The target is the addiction module toxin RelE, from Pseudomonadota.

Target sequence: MSPWHVTLLPAAEAELLRIPNDMQARFVHICELLESFGPHNVGLPHIRHLKDKLWEIRITGRDGIARAIYVASGEKTLTIPHVFIKKTQKTPQKNMAIAQKRLQSLHHG

Starting nanobody, numbered sequentially along its chain: QLQLVESGGGLVQAGGSMRLSCAASRNTGSYWRGWHRQAPGKQRELVAKIRFAVTQYADSVKGRFTISRDNTKNTVYLQMNSLKVEDTAVYYCAARVGPGGSPYWGQGTQVTVSS

Modelled complex:
């Protein structure tokens, strides 16, 4: 029985390194939970559904909240195309569009 | 089958520096690589680990030790500065190469810090 695996697109990895260090450590911890238990068994408050196949990871830190958008992309693989800091309530559509655009670019490889 | 080959250990005076290397026999992917150590009479403890270029350190080594990773060589390094006698231990590198399971371990390399 294979556990889950989390991977990041290069653009998302670059974004990850720009958020505060405590959030970076928190993100990696949540990835380990997802890989050990699967997304169904991790649930809230760490992850939530956004739209269609898009989900998000909530990364709470000392000075704010960062988010990572993910999709299931094959058998037991979660791919993260985008990491960002929550600025306003209106940004979810913009961030979903960024994620979707990056995921579409993979299919044209 | 993954093999991990450690190098760089030895004897060093307190206050000195040493660099450990751990070469993997193949690409270990986007999973953790790290270093643990075991001092006489103590349990093995995490020293440093790295994933997605994100690093984590034991409190006892923060500011003195630096883990880094060269994916083109499948190698991780541990730069150890300002060494203390308390850093004396066998240092083991570790790697995870797939989802789940126990990590693979190297055979260990002795680091001895003399006063």
């Amino acid at each position: 029985m294979s556990p889950w695996h989390v991977t990041l697109l290069p653009a998302a990895e670059a974004e990850l390194l720009r958020i505060p260090n405590d959030m970076q450590a928190r993100f990696v911890h949540i990835c380990e939970l997802l890989e050990s238990f699967g997304p169904h068994n991790v649930g809230l408050p760490h992850i939530r559904h956004l739209k269609d196949k898009l989900w998000e990871i909530r990364i709470t830190g000392r000075d704010g909240i960062a988010r990572a958008i993910y999709v299931a992309s094959g058998e037991k693989t979660l791919t993260i195309p985008h990491v960002f800091i929550k600025k306003t309530q209106k940004t979810p559509q913009k961030n979903m569009a960024i994620a979707q655009k990056r995921l579409q670019s993979l299919h044209h490889g | 089958q993954l093999q991990l080959v450690e190098s760089g250990g030895g004897l060093v005076q307190a206050g000195g520096s040493m660099r450990l290397s751990c070469a993997a026999s193949r690409n270990t992917g986007s999973y953790w690589r790290g270093w643990h150590r075991q001092a006489p009479g103590k349990q093995r403890e995490l020293v440093a680990k790295i994933r997605f270029a994100v690093t984590q350190y034991a409190d006892s080594v923060k500011g003195r030790f630096t883990i880094s990773r060269d994916n083109t060589k499948n190698t991780v390094y541990l730069q150890m500065n300002s060494l203390k006698v308390e850093d004396t231990a066998v240092y083991y590198c570790a790697a995870r190469v797939g989802p789940g399971g126990s990590p693979y371990w190297g055979q260990g390399t002795q680091v001895t810090v003399s006063s």

Every structure and every effect on binding described here is computed, not measured.

## Candidate 1: Y31→A, F52→R

Two aromatic residues of the starting nanobody, the first parent, are swapped. Y31 in CDR1 hydrogen-bonds to target H5 and rests against it, while F52 in CDR2 lies on target L8 and F27. The modelled interface deteriorates sharply, and no reliable pose emerges. Placing a charge against hydrophobic residues is probably costly, though losing the tyrosine may also matter.

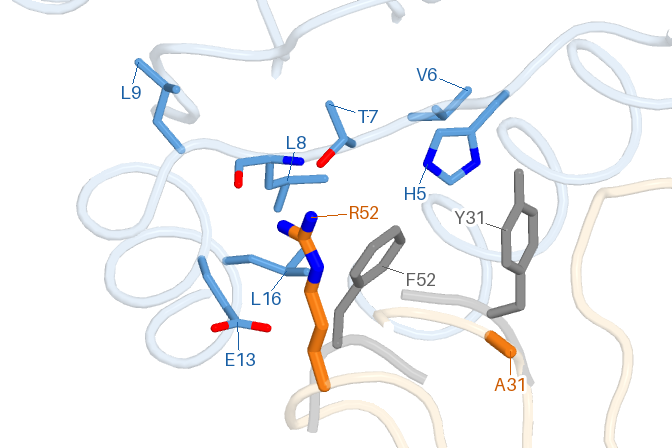
F52→R and Y31→A, overlaid on the parent's pose near target H5, L8 and L16, with old side chains gray, new ones orange and target residues blue. These views use one predicted model apiece and draw its polar contacts as dashes; some don't hold up in repeat predictions, and the text doesn't count them.

## Candidate 2: S30→K, R51→N, F52→W

In the parent, S30 hydrogen-bonds to target H5, R51 bonds to the target's V6 backbone and pairs with its E35, and F52 meets its L8 and F27. By the model, this candidate is far less likely to bind, and its placement is uncertain. Asparagine cannot replace the salt bridge, and tryptophan may be too bulky, but the effects cannot be separated.

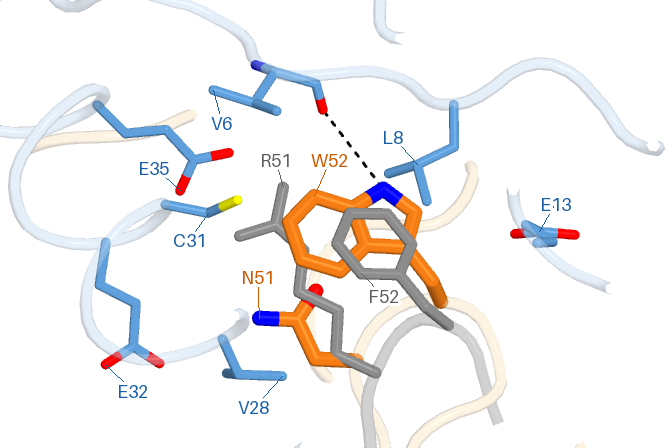
F52→W and R51→N, with target V6, L8, E32 and E35.

## Candidate 3: P99→A, G100→A

Both swaps fall in CDR3, where P99 sits against target P3 and W4, and G100 only grazes that P3. The modelled interface improves, making this candidate the parent.

The binder shifts, so that A99 lies against target E32 and its backbone hydrogen-bonds to target E35, while A100 remains peripheral. Binder S30 and V97 settle against target T7 and H5, respectively, though Y31 loses its hydrogen bond. Removing proline frees a backbone NH and changes the shapes open to the loop, which may permit the new fit, although either swap could contribute.

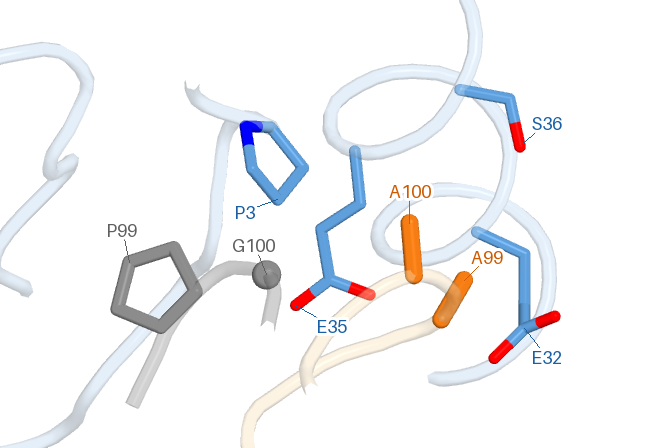
P99→A and G100→A near target P3, E32 and E35, with the old binder overlaid on the new pose.

## Candidate 4: S30→M, A53→L

S30 now hydrogen-bonds to target T7, and A53 in CDR2 lightly brushes target L17 and Q24. With both enlarged, binding becomes much less likely in the model, which finds no convincing pose. Methionine gives up the serine's hydroxyl, and either larger side chain might crowd the interface.

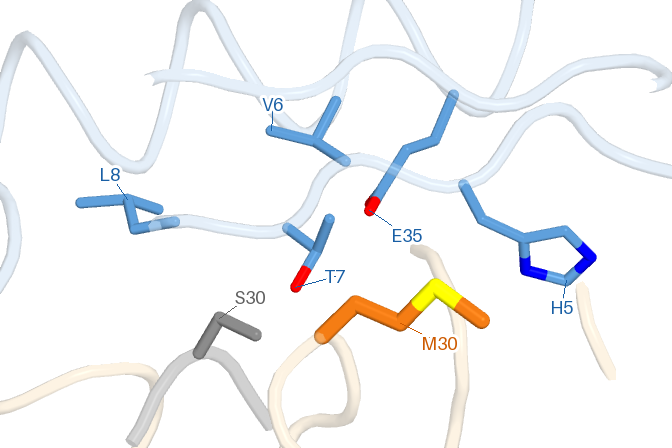
S30→M beside target H5, V6, T7 and L8.

## Candidate 5: V54→F, A100→M

V54 in CDR2 contacts target Q24 and V28, whereas A100 hardly reaches target P3. The modelled interface is about as good as before, and the parent stays. F54 lies on target A25 and V28, and M100 on target P3 and S36. These positions seem to have room for bulk without clearly profiting from it.

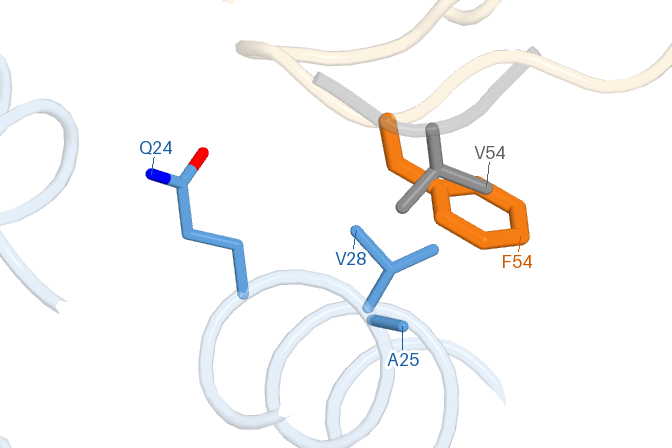
V54→F with target Q24, A25 and V28.

## Candidate 6: F52→M, G98→H

The parent's F52 nestles among target L8, L16, F27 and V28, and G98 in CDR3 skims target H5 and E35. A large deterioration of the modelled interface follows, leaving no dependable pose. Methionine is still hydrophobic, so the trouble may lie in its flexibility, or in adding a side chain at binder position 98.

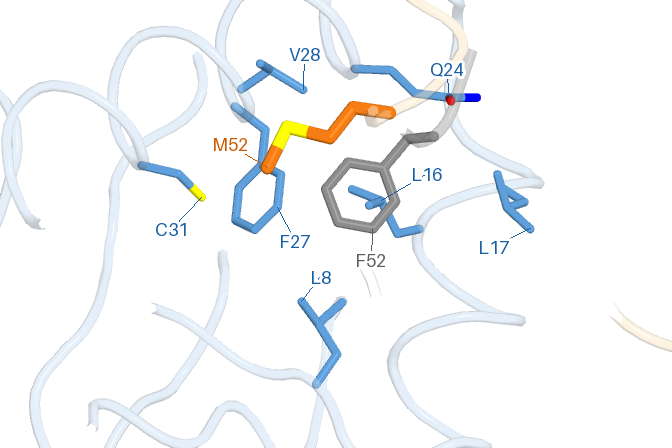
F52→M, overlaid on the parent's pose among target L8, L16, F27 and V28.

## Candidate 7: S30→N

This lone swap replaces the CDR1 serine that touches and hydrogen-bonds to target T7. By the model, the candidate is far more likely to bind, and it becomes the parent.

N30 hydrogen-bonds to the backbone of target V6 and leans on target L8. Binder R51 gives up its own bond to that backbone and meets target V28, while F52 trades target L8 for L17. Asparagine reaches farther than serine, and its amide can both donate and accept hydrogen bonds, which probably suits the exposed backbone of this target strand.

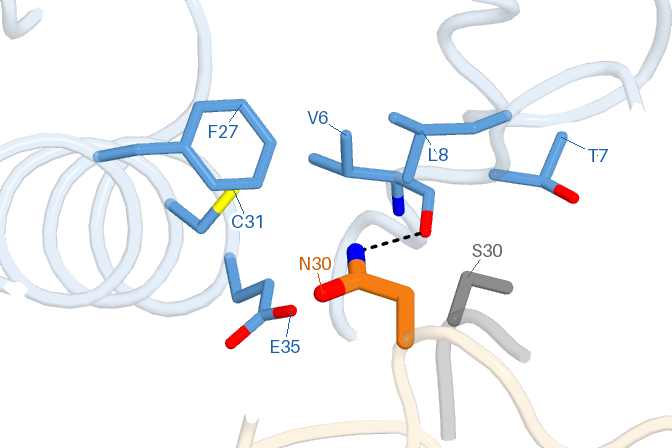
S30→N alongside target V6, T7 and L8.

## Candidate 8: G29→S, R51→K, A99→G

G29 in CDR1 just reaches target E13, R51 forms salt bridges with target E32 and E35, and the A99 backbone bonds to that same E35. The modelled interface deteriorates markedly.

In a shifted pose, S29 finds no lasting partner, K51 stays paired with target E35 but not E32, and G99 bonds to target S36. Binder N30 also loses its hold on the strand. Charge alone may not substitute for arginine's broad hydrogen-bonding group, though a more flexible CDR3 could share the blame.

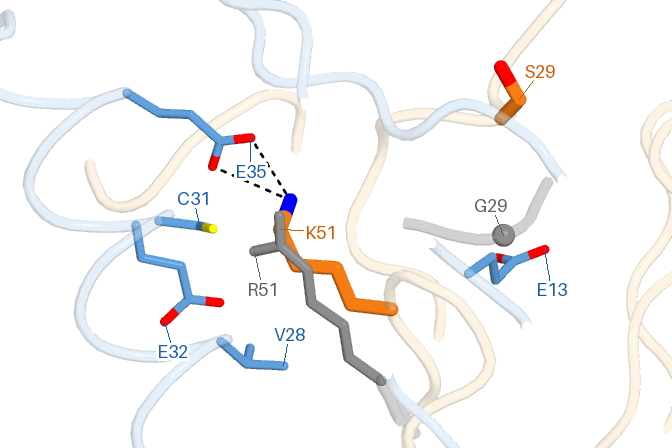
R51→K and G29→S, with target E13, E32 and E35.

## Candidate 9: R51→V, F52→K

Here the swaps remove the arginine paired with target E32 and E35, and the ring lying among target L16, L17, F27 and V28. The model makes binding far less likely and cannot place the binder with confidence. The chemistry looks reversed, with a hydrophobic side chain offered to the acids and a charge to the hydrophobic patch.

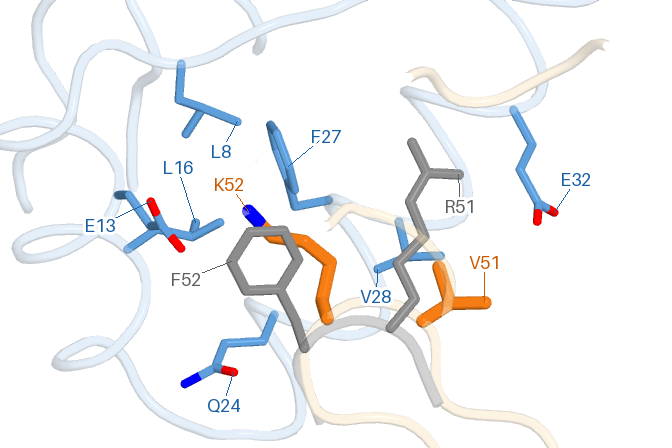
F52→K and R51→V, overlaid on the parent's pose near target L16, F27, V28 and E32.

## Candidate 10: R51→N, F52→V, A53→Y

Three consecutive CDR2 residues change. R51 faces the target's glutamates, F52 covers its hydrophobic patch, and A53 touches its N21 and Q24, with a backbone bond to the latter. The modelled interface deteriorates severely, and no pose is trustworthy. Lost charge, reduced hydrophobic cover and crowding by tyrosine are all plausible causes.

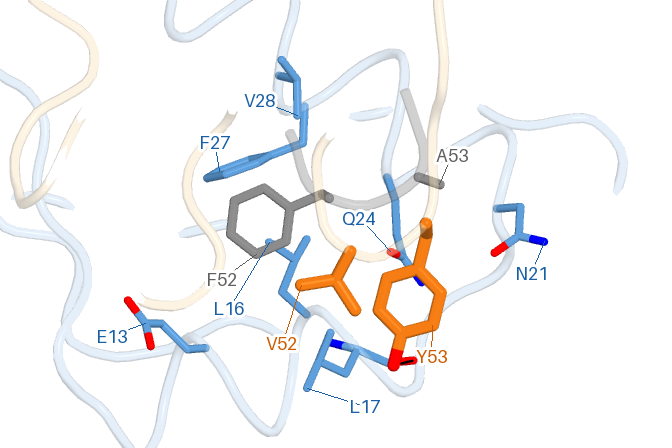
A53→Y and F52→V, with target L17, N21, Q24 and F27.

## Candidate 11: N27→K, A53→N, A99→Y

N27 in CDR1 hydrogen-bonds to target E13, while A53 and A99 bond through their backbones to target Q24 and E35, respectively. This combination is much less likely to bind, by the model.

N53 adds a side-chain bond to target Q24, but K27 has no stable contact, and Y99 rests on target E35 without the backbone bond. The lost hydrogen bonds may outweigh the new contacts.

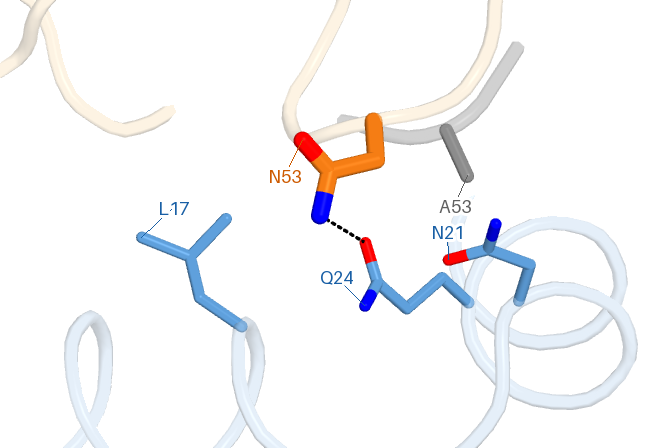
A53→N beside target L17, N21 and Q24.

## Candidate 12: G101→S

G101 in CDR3 makes no consistent contact with the target. With serine there, the modelled interface deteriorates greatly. S101 has no steady partner either, yet the pose moves: N30 leaves target L8, and F52 exchanges target L16 for L8 and C31. Contacts at the swapped position do not explain the result, so an indirect effect on loop shape is possible.

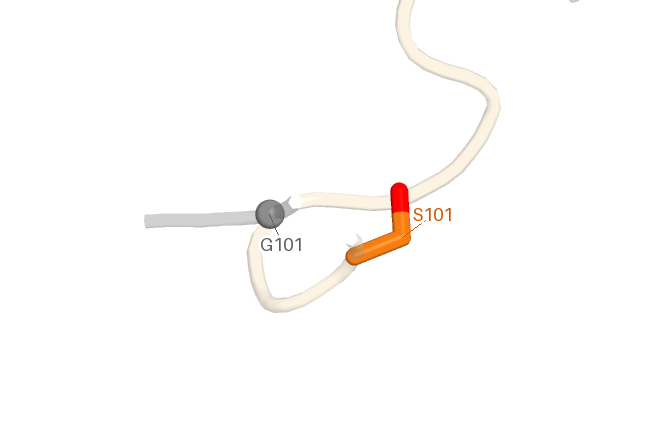
G101→S, with the old binder overlaid on the new pose and no target residue near enough to draw.

## Candidate 13: R51→Y, G98→K

R51 lies on target V28 and pairs with target E32 and E35, while G98 has only a glancing contact with that E35. Binding is predicted to be far less likely, and the pose is unresolved. Tyrosine cannot form salt bridges, and a lysine added on another loop apparently does not compensate.

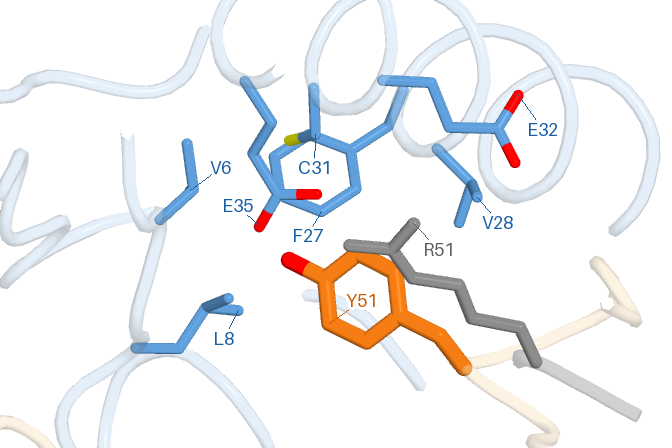
R51→Y with target V28, E32 and E35.

## Candidate 14: G29→K, R51→F

Lysine replaces the glycine at the fringe of target E13, and phenylalanine replaces the arginine engaging target E32 and E35. The modelled interface suffers a steep decline, with no credible pose. Leaving those glutamates without the arginine is the likelier cause, although the lysine is not tested alone.

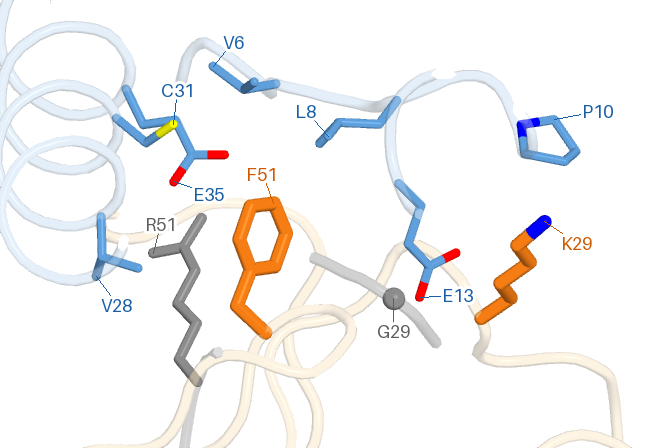
R51→F and G29→K, with target P10, E13, V28 and E35.

## Candidate 15: G29→R, A53→G, G101→S

Each CDR receives a swap. G29 scarcely meets target E13, A53 sits against target N21 and Q24, and G101 has no regular partner. The modelled interface improves, and all three swaps pass into the new parent.

R29 forms a salt bridge with target E13, lies along P10 and bonds to the L8 backbone. As the pose shifts, binder N30 moves its hydrogen bond from target V6 to L8, and binder K49 pairs with target E32. G53 and S101 make only faint contact. The long, charged arginine is the most visible explanation, but it is not isolated. G101→S, harmful alone, is accommodated in this company, so a swap's effect can depend on its neighbours.

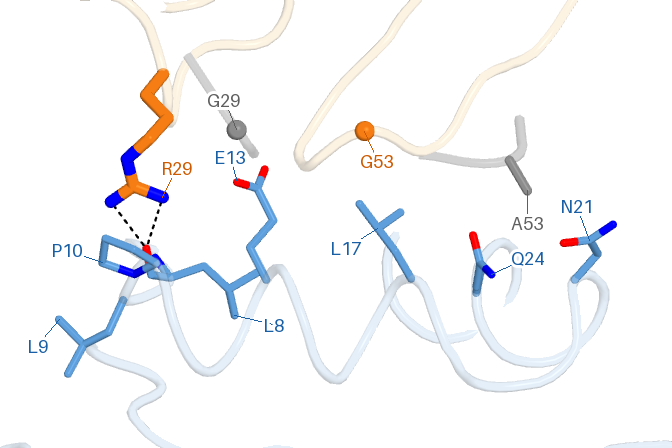
G29→R and A53→G, with target L8, P10, E13 and Q24.

## Candidate 16: V97→E

V97 in CDR3 rests against target H5. The glutamate version is about equally likely to bind, by the model, and is not kept. E97 touches the same histidine with no added salt bridge, suggesting that this contact tolerates quite different chemistry.

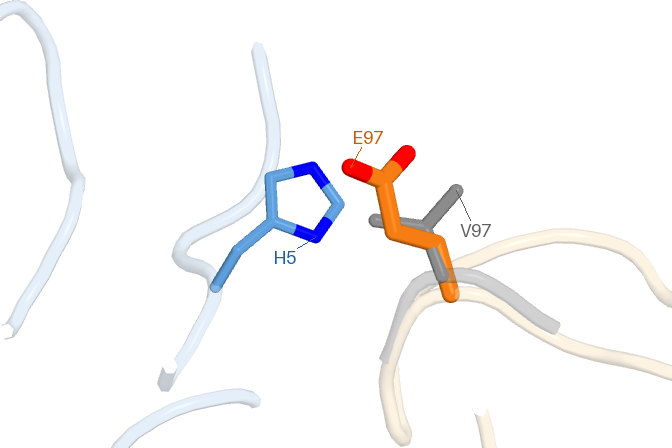
V97→E next to target H5.

## Candidate 17: F52→I

F52, now against target V6, L8 and F27, is swapped on its own. The modelled interface holds roughly level, and the parent keeps its phenylalanine.

I52 contacts target L16, L17, Q24 and F27. Binder N30 returns to the target's V6 backbone, and binder K49 loses its salt bridge. An aromatic ring thus appears dispensable in this parent, where a branched hydrophobic side chain can use an overlapping part of the patch.

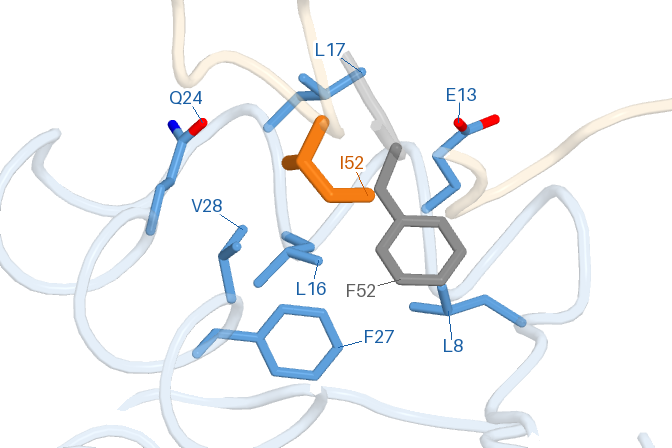
F52→I among target L8, L16, L17 and F27.

## Candidate 18: R29→V, V54→R, A99→Y

R29 engages target L8, P10 and E13; V54 touches target L16, Q24 and V28; and A99 meets target E32 and E35. The modelled interface deteriorates substantially.

V29 has no lasting contact, and binder K49 no longer pairs with target E32. R54 hydrogen-bonds to target N21 and Q24, while Y99 preserves the alanine's contacts. The new polar bonds probably cannot repay the lost salt bridges and hydrophobic packing.

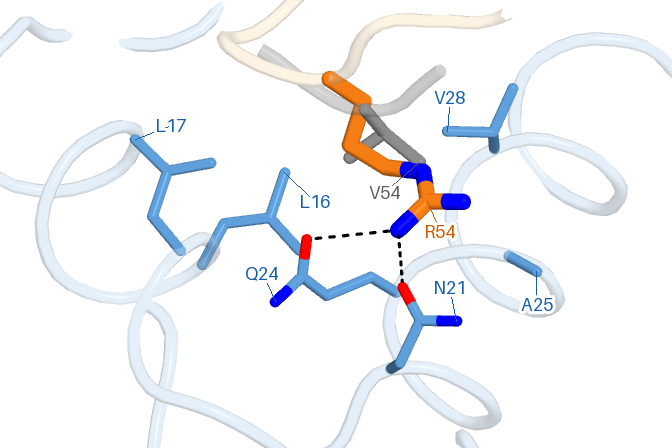
V54→R with target L16, N21, Q24 and V28.

## What the predictions favor

The best design overall is candidate 15, which by the model is far more likely to bind than the starting nanobody. It carries G29→R, S30→N, A53→G, P99→A, G100→A and G101→S, and its interface is predicted with confidence.

Final sequence: QLQLVESGGGLVQAGGSMRLSCAASRNTRNYWRGWHRQAPGKQRELVAKIRFGVTQYADSVKGRFTISRDNTKNTVYLQMNSLKVEDTAVYYCAARVGAASSPYWGQGTQVTVSS

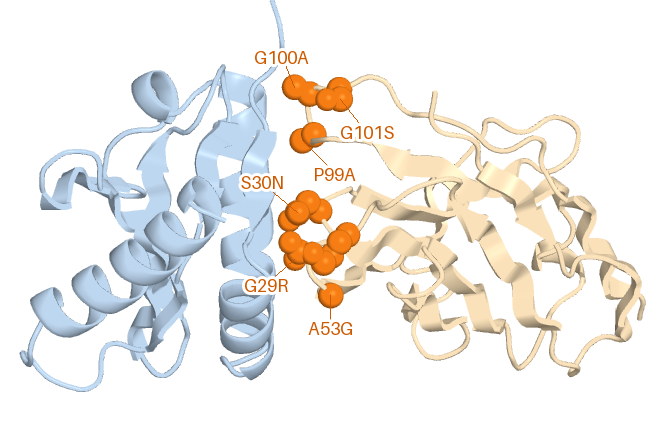
The whole final complex, with the target pale blue, the binder pale orange and side chains that differ from the start as orange spheres.

The predictions favor a binder that covers the target's hydrophobic patch and meets the surrounding glutamates with positive charges. Binder F52 and V54 supply the cover around target L8, L16, F27 and V28, with isoleucine an acceptable alternative at position 52. Binder R29 and framework R69 pair with target E13, K49 with target E32, and R51 with target E35.

They also favor hydrogen bonds to the backbone of the target's V6 to L8 strand, with asparagine at binder position 30 the only gain traced to a single swap. In CDR3, alanine at 99 offers a backbone bond to target E35, and position 97 accepts valine or glutamate against target H5.

The model argues against replacing R51, putting a charge at binder position 52 or enlarging position 53. Every such candidate fares far worse, although each also carries other swaps. Even a residue with no steady contact, such as binder G101, can alter the predicted pose, so each swap needs judging in the parent that will carry it.